Designing a minibinder for a Halorubellus DUF7552 domain-containing protein

Target sequence: MAATANSSPGSPSLCSLRRRVEALAAPDGAFVVATVDTGIRPVPAAGLRFDSPGAAREAAALTEAYRRALRRYDSRLPRYDVVARRDSCSRR

Starting binder, 67 residues: SVTIKELKRKAERLKKRAPNNPTYKRAASRVKRIERLIKSGEISSEDGQDLMFVLDRRMQTLANELA

A model of the two together, with the target as the first chain:
Amino acid sequence: MAATANSSPGSPSLCSLRRRVEALAAPDGAFVVATVDTGIRPVPAAGLRFDSPGAAREAAALTEAYRRALRRYDSRLPRYDVVARRDSCSRR
Amino acid sequence: SVTIKELKRKAERLKKRAPNNPTYKRAASRVKRIERLIKSGEISSEDGQDLMFVLDRRMQTLANELA
């Protein structure tokens, strides 16, 4: 069995993480990725919708990875703890 | 798409609106740092675009909170 990466640069790039979140998105979806209390929708999931809770949960995990990677370049950027949730309160 | 020139302009406008806010003071230096990272090759231009987009959205959020 091949031991795949051992400290190789296996961390995904910002661009690749963003593309993965975008690939999960569906324009008619009922779910969004947002912070629990404040409802902030952080990049990269801002403006995207997801058509299942599973897709939205995966997008939330990818969003947290993206936010972590951002802080490697600028440690002062905000941390967001996000969840998948049904969006019933949006402004149209 | 977001350019360095547009980000510099936005950061200066925010600094004028709230000159003593440390977050807005930092916005202009963050734009210059991203530009330097891209030009030096320390970060790919694609990841630099992502950083610029994130900073643009953060500046927009802060501007909305001021208004």
């Amino acid at each position: 069995m091949a031991a795949t990466a051992n400290s190789s640069p296996g961390s995904p790039s910002l661009c690749s993480l963003r593309r993965r979140v975008e690939a999960l998105a569906a324009p008619d979806g009922a779910f969004v990725v947002a912070t629990v209390d404040t409802g902030i929708r952080p990049v990269p999931a801002a403006g995207l919708r997801f058509d299942s809770p599973g897709a939205a949960r995966e997008a939330a995990a990818l969003t947290e990875a993206y936010r972590r990677a951002l802080r490697r370049y600028d440690s002062r950027l905000p941390r967001y703890d996000v969840v998948a949730r049904r969006d019933s309160c949006s402004r149209r | 798409s977001v350019t360095i020139k547009e980000l510099k302009r936005k950061a200066e406008r925010l600094k004028k609106r709230a000159p003593n806010n440390p977050t807005y003071k930092r916005a202009a230096s963050r734009v210059k740092r991203i530009e330097r990272l891209i030009k030096s090759g320390e970060i790919s231009s694609e990841d630099g675009q992502d950083l610029m987009f994130v900073l643009d959205r953060r500046m927009q959020t802060l501007a909305n909170e001021l208004a």

The target's site combines a helical surface, including Leu14, Arg18, Tyr66, Arg67, Leu70 and Tyr73, with loops around Val43 and from Asp74 to Pro78. The starting binder meets it mainly through its second and third helices. All structures here come from models, and every effect on binding is a prediction from evaluating them, not a measurement.

Substitutions are always in the binder. Each mutant is made from, and compared with, the best design so far, called the incumbent.

1. What does Leu51→Met/Phe53→Leu do? The pair is computed to be strongly unfavorable, and the starting design remains the incumbent. In that design, Leu51 rests against the target's Leu14 and Tyr73, and Phe53 against its Val43. The mutant cannot be placed reliably on the target. Both replacements are hydrophobic, so shape may matter here, though the two effects cannot be separated.

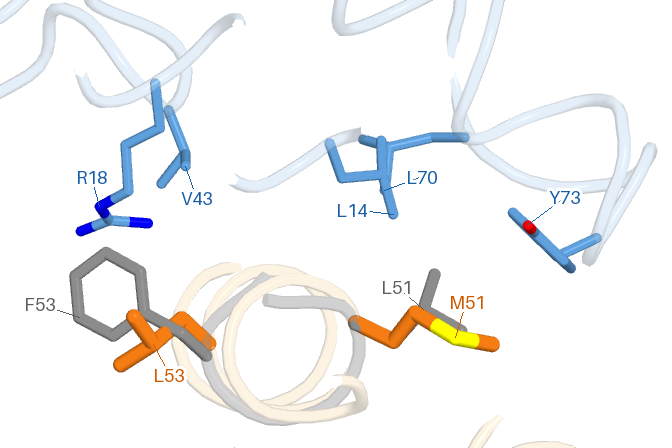
Leu51→Met/Phe53→Leu is laid onto the earlier pose near Leu14, Val43 and Tyr73, with old side chains gray, new ones orange and target residues blue. Here and below, any dashes link polar atoms that lie close in one sampled model; the text follows the consensus of the predictions, so the two can differ.

2. How does Asp47→Met/Val54→Asp fare? It is computed to be strongly favorable and becomes the incumbent. Asp47 hydrogen-bonded to the target's backbone at Leu14 and Cys15; Met47 instead packs against those residues and the target's Arg18 and Tyr66. Val54 touched the target's Val43, Tyr66 and Leu70, whereas Asp54 forms a salt bridge with its Arg67 and lies against Leu77 and Pro78.

The pose shifts as well: the binder's Glu46 gains salt bridges to the target's Arg18 and Arg19, while the binder's Asp50 and Leu51 leave target Leu14. Added nonpolar packing and new charge pairs plausibly explain the gain, but neither substitution can take the credit alone.

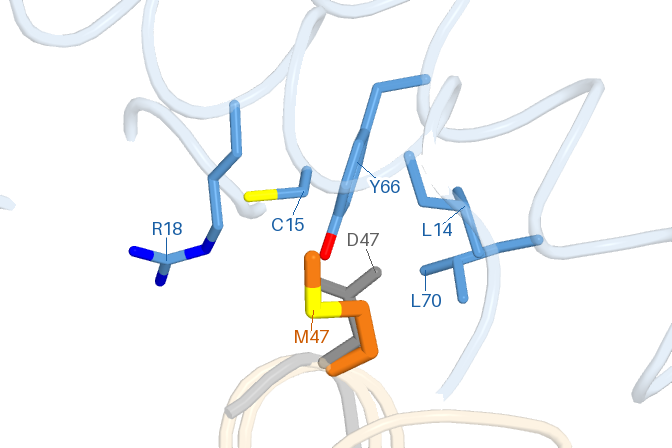
Asp47→Met is shown near target Leu14, Cys15, Arg18 and Tyr66, with the old binder laid onto the new pose.

3. What follows from Tyr24→Ala/Glu46→Phe? The computed effect is strongly unfavorable, so both are dropped. Glu46 paired with the target's Arg18 and Arg19, despite the like charge of target Glu22 nearby, while Phe46 only grazes Arg18. The lost salt bridges are a likely cause. Position 24 makes no lasting target contact with either side chain, although removing its ring could affect the binder's own fold.

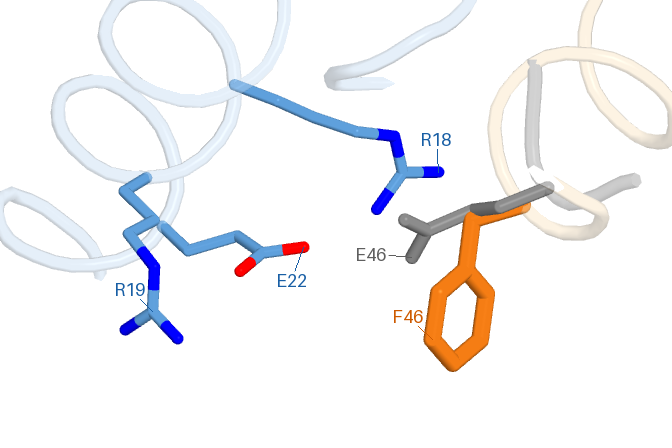
Glu46→Phe is shown with target Arg18, Arg19 and Glu22.

4. What about Arg57→Gln on its own? This substitution is computed to be favorable and joins the incumbent. Arg57 only brushed the target's Ile40 and Arg41, whereas Gln57 hydrogen-bonds to the backbone of Arg41. A neutral amide probably suits this loop better than a positive charge beside a target arginine. The gain comes despite the binder's Leu51 losing contact with target Leu77.

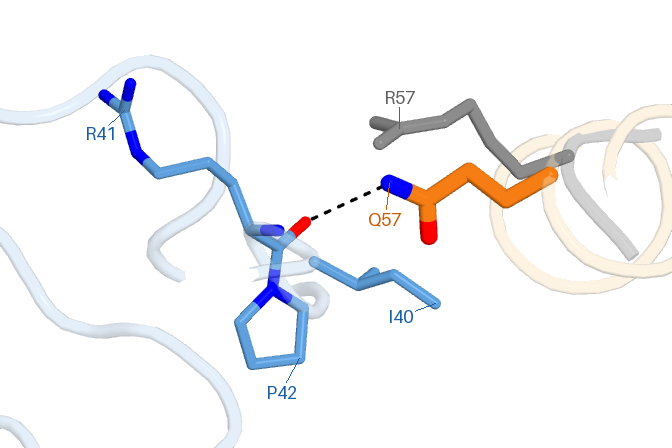
Arg57→Gln is shown beside target Ile40, Arg41 and Pro42.

5. Where does Arg33→Ser/Gln57→Asn lead? The result is computed to be unfavorable, and the incumbent stands. Arg33 lay against the target's Asp74 and Gln57 bonded to its Arg41 backbone, but neither shorter replacement keeps a steady contact. Asparagine offers the same amide as glutamine with one carbon less, which suggests that reach matters, though Ser33 may share the blame.

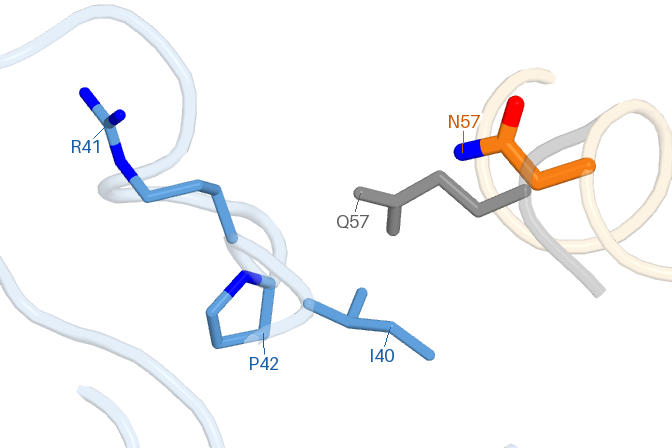
Gln57→Asn is shown beside target Ile40, Arg41 and Pro42.

6. How is Arg30→Asp/Leu51→Gln judged? It is computed to be strongly unfavorable and is discarded. Arg30 formed a salt bridge with the target's Asp74 and leaned on its Arg76, while Leu51 packed against target Leu70 and Asp74. The mutant has no dependable pose. Putting an acid opposite Asp74 and making a hydrophobic contact polar could each be costly.

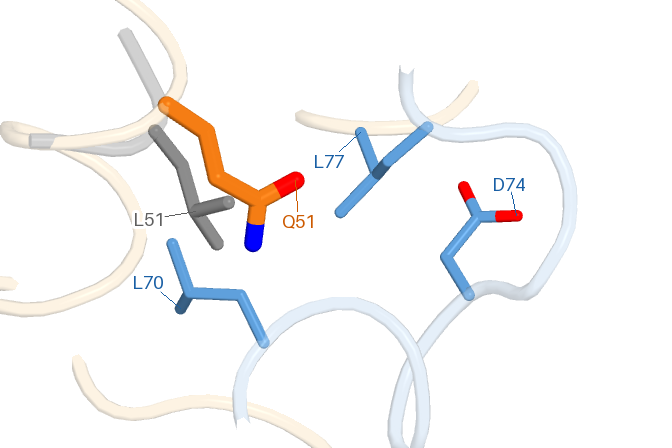
Leu51→Gln is shown with target Leu70, Asp74 and Leu77.

7. What happens with Arg33→Ala/Phe53→Gln? This mutant is computed to be highly unfavorable, leaving the incumbent in place. It removes the arginine that touched the target's Asp74 and the ring that covered its Val43 and Ala46, and no convincing complex emerges. Both mutants that replace Phe53 fare badly, hinting that the ring matters, but each carries a second substitution.

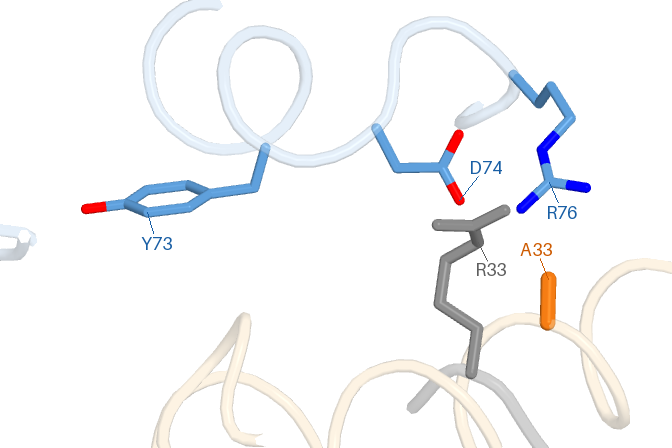
Arg33→Ala is shown near target Tyr73, Asp74 and Arg76.

8. What is the effect of Arg30→Tyr/Glu46→Ala? Together they are computed to be strongly unfavorable, and neither is kept. Tyr30 merely skims the target's Asp74, Arg76 and Leu77, without the salt bridge that Arg30 made to Asp74. Ala46 gives up the bridge from Glu46 to target Arg18, and the binder's Leu51 also loses touch with Asp74. Removing charge pairs on both sides of the site probably accounts for the decline.

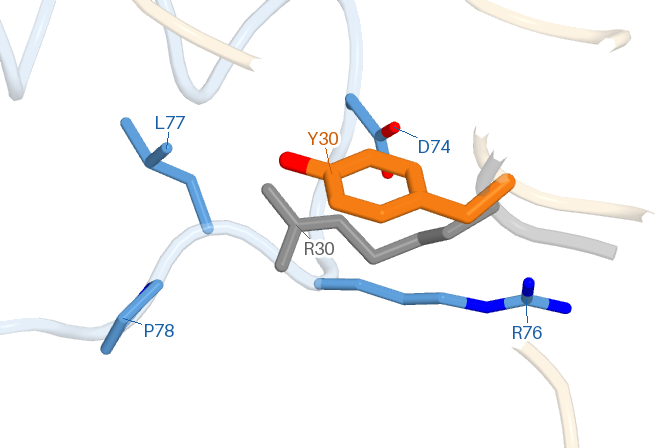
Arg30→Tyr is shown with target Asp74, Arg76, Leu77 and Pro78.

9. How does Arg58→Ser compare? It is computed to be about neutral, so the incumbent keeps Arg58. Both side chains make only glancing contact with the target's Pro78. The arginine's length and charge appear to contribute little here.

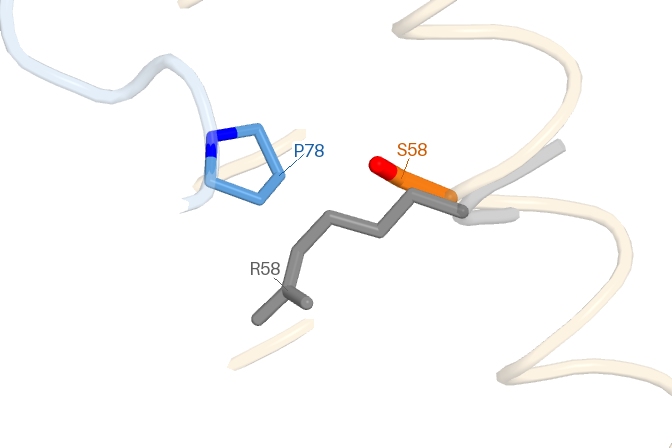
Arg58→Ser is shown near target Pro78.

10. What comes of Asp50→Ile? This single substitution is computed to be strongly unfavorable and is not retained. Asp50 forms a salt bridge with the target's Arg18, hydrogen-bonds to its Tyr66, and packs against Val43 and Tyr66. With isoleucine, the model finds no trustworthy pose. A hydrocarbon side chain can make neither polar bond, which likely leaves those target groups without a partner.

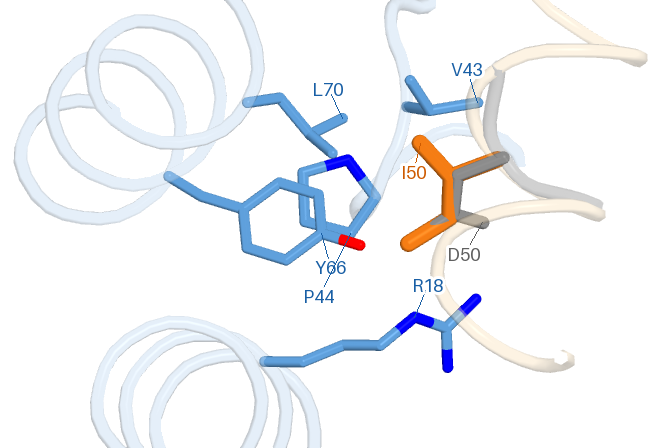
Asp50→Ile is laid onto the earlier pose near target Arg18, Val43 and Tyr66.

11. And Asp50→Phe/Leu51→Asp? Again the computed outcome is strongly unfavorable, and the incumbent is unchanged. A ring replaces the acid that bonded to the target's Arg18 and Tyr66, while an acid replaces the leucine beside its Leu70 and Asp74. The binder's placement becomes uncertain. Lost polar bonds at 50 and repulsion from Asp74 at 51 are both plausible causes.

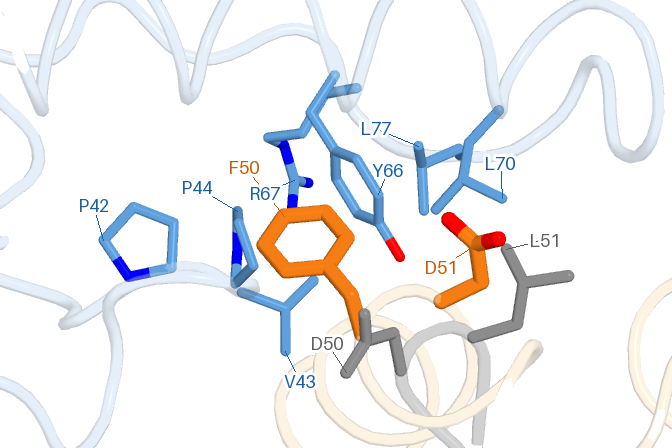
Asp50→Phe/Leu51→Asp is laid onto the earlier pose near target Val43, Tyr66, Arg67 and Leu70.

12. What does Glu46→Lys/Asp50→Glu bring? The combination is computed to be very unfavorable and is set aside. Both original acids paired with the target's Arg18, and the mutant yields no reliable arrangement. Lys46 could be repelled by that arginine, while Glu50 keeps its charge but may be too long for the same bonds. This pair cannot show whether glutamate alone would be tolerated at 50.

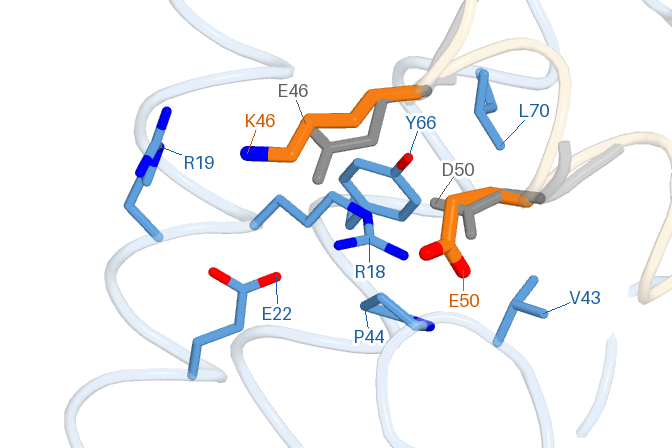
Glu46→Lys/Asp50→Glu is laid onto the earlier pose near target Arg18, Arg19, Glu22 and Tyr66.

13. How does Glu46→Ser/Asp50→Trp turn out? It too is computed to be strongly unfavorable, so both acids stay. The target's Arg18 loses both salt-bridge partners, and a bulky ring takes the place of the small side chain next to target Val43 and Tyr66. No well-defined pose results, consistent with a need for compact, negative side chains here.

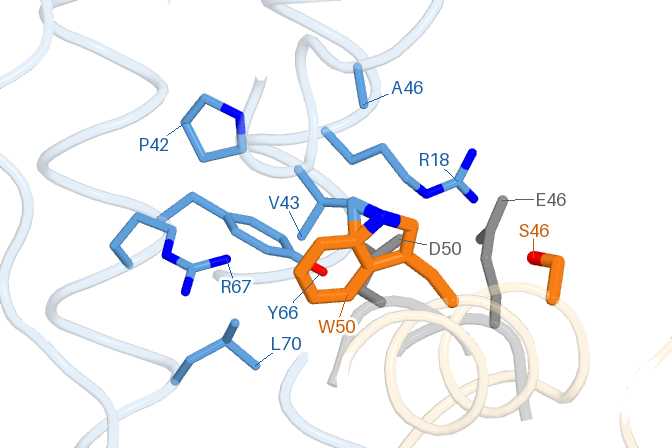
Glu46→Ser/Asp50→Trp is shown near target Arg18, Val43 and Tyr66.

14. What difference does Arg30→Lys make? The exchange is computed to be unfavorable, and Arg30 stays. Lys30 preserves the salt bridge to the target's Asp74 but loses arginine's packing against Asp74 and Arg76, while its charge sits close to Arg76. The binder's Leu51 also loses its Asp74 contact, and a new hydrogen bond from binder Arg58 to the target's Arg76 backbone does not compensate. Arginine's broad, flat end seems to matter beyond its charge.

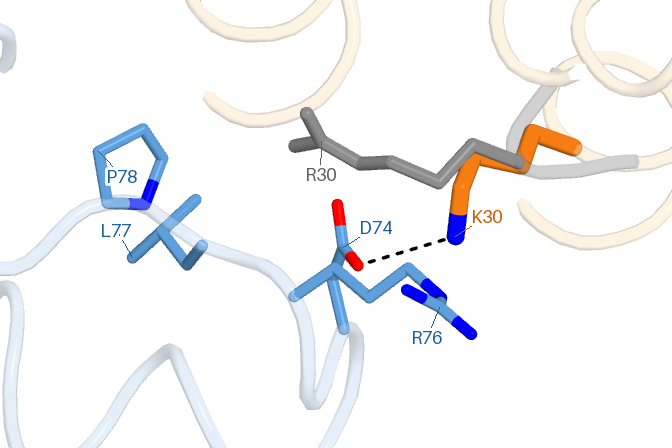
Arg30→Lys is shown with target Asp74, Arg76, Leu77 and Pro78.

15. What results from Arg58→Met/Thr61→Leu? The pair is computed to be favorable and forms the new incumbent. Arg58 hardly reached the target's Pro78, and Thr61 hardly reached its Ile40. Now Met58 packs against Pro78, and Leu61 against target Thr38 and Ile40. The binder's Gln57 also gains contact with Ile40, and its Arg26 hydrogen-bonds to the target's Arg76 backbone. Better coverage of these largely nonpolar loop residues is a reasonable explanation, though each substitution's share is unknown.

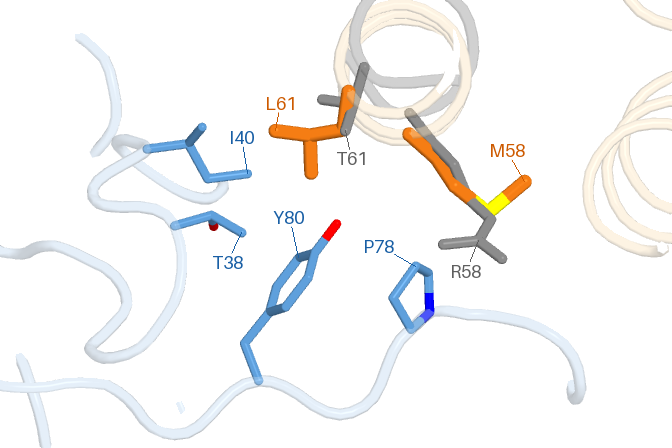
Arg58→Met/Thr61→Leu is shown with target Thr38, Ile40, Pro78 and Tyr80.

16. How does Arg33→Ile/Leu61→Lys perform? The computed effect is roughly neutral, and the incumbent is retained. Arg33 by now hydrogen-bonds to the backbone of the target's Tyr73; Ile33 trades that bond for packing against target Asp74 and Arg76. Lys61 keeps leucine's contact with target Thr38, but both it and the binder's Gln57 lose Ile40. These positions may be tolerant, or a gain at one may mask a loss at the other.

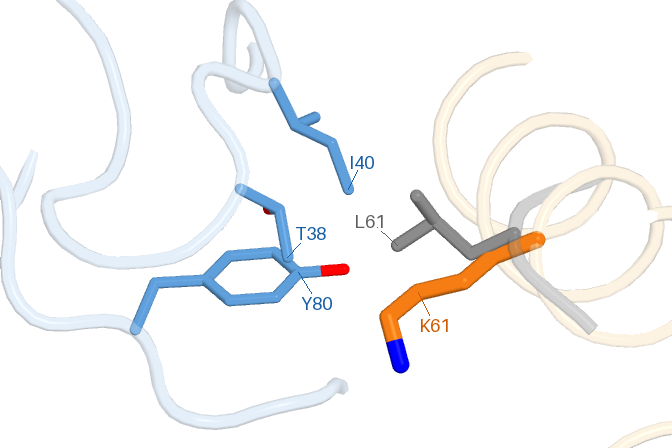
Leu61→Lys is shown with target Thr38, Ile40 and Tyr80.

The best design overall is mutant 15, carrying Asp47→Met/Val54→Asp/Arg57→Gln/Arg58→Met/Thr61→Leu. It is computed to be far more favorable than the start, with a confidently modelled interface.

Final sequence: SVTIKELKRKAERLKKRAPNNPTYKRAASRVKRIERLIKSGEISSEMGQDLMFDLDQMMQLLANELA

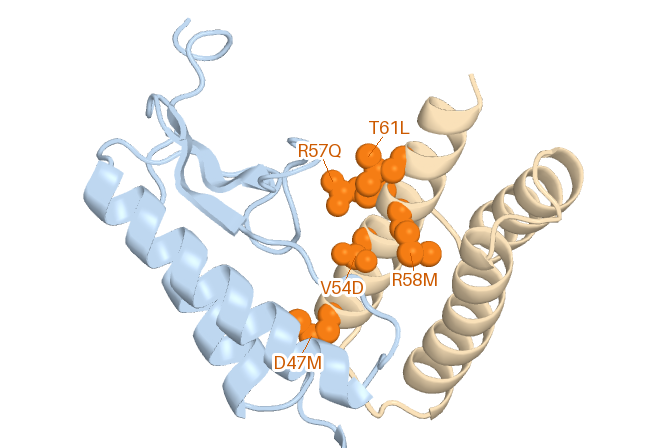
The whole final complex shows the target in pale blue and the binder in pale orange, with side chains that differ from the start as orange spheres.

For this target, the predictions favor acids on the binder's third helix facing the target's arginines: Asp50 for Arg18 and Tyr66, Glu46 for Arg18 and Arg19, and Asp54 for Arg67. On the second helix, they favor arginine at 30, even over lysine, opposite target Asp74. At 57 they favor glutamine, neutral and long enough to reach the target's Arg41 backbone. The choices at 30, 50 and 57 have support from single substitutions.

Around these polar contacts, paired substitutions point to hydrophobic side chains: Met47 by target Leu14 and Cys15, Leu51 by Leu70, Phe53 over Val43 and Ala46, Met58 on Pro78, and Leu61 on Thr38 and Ile40. Binder positions 33, 58 and 61 appear to allow some variation. The predictions argue against hydrophobic or bulky residues at 50, removing the negative charge at 46 or the positive charge at 30, and making 51 or 53 polar.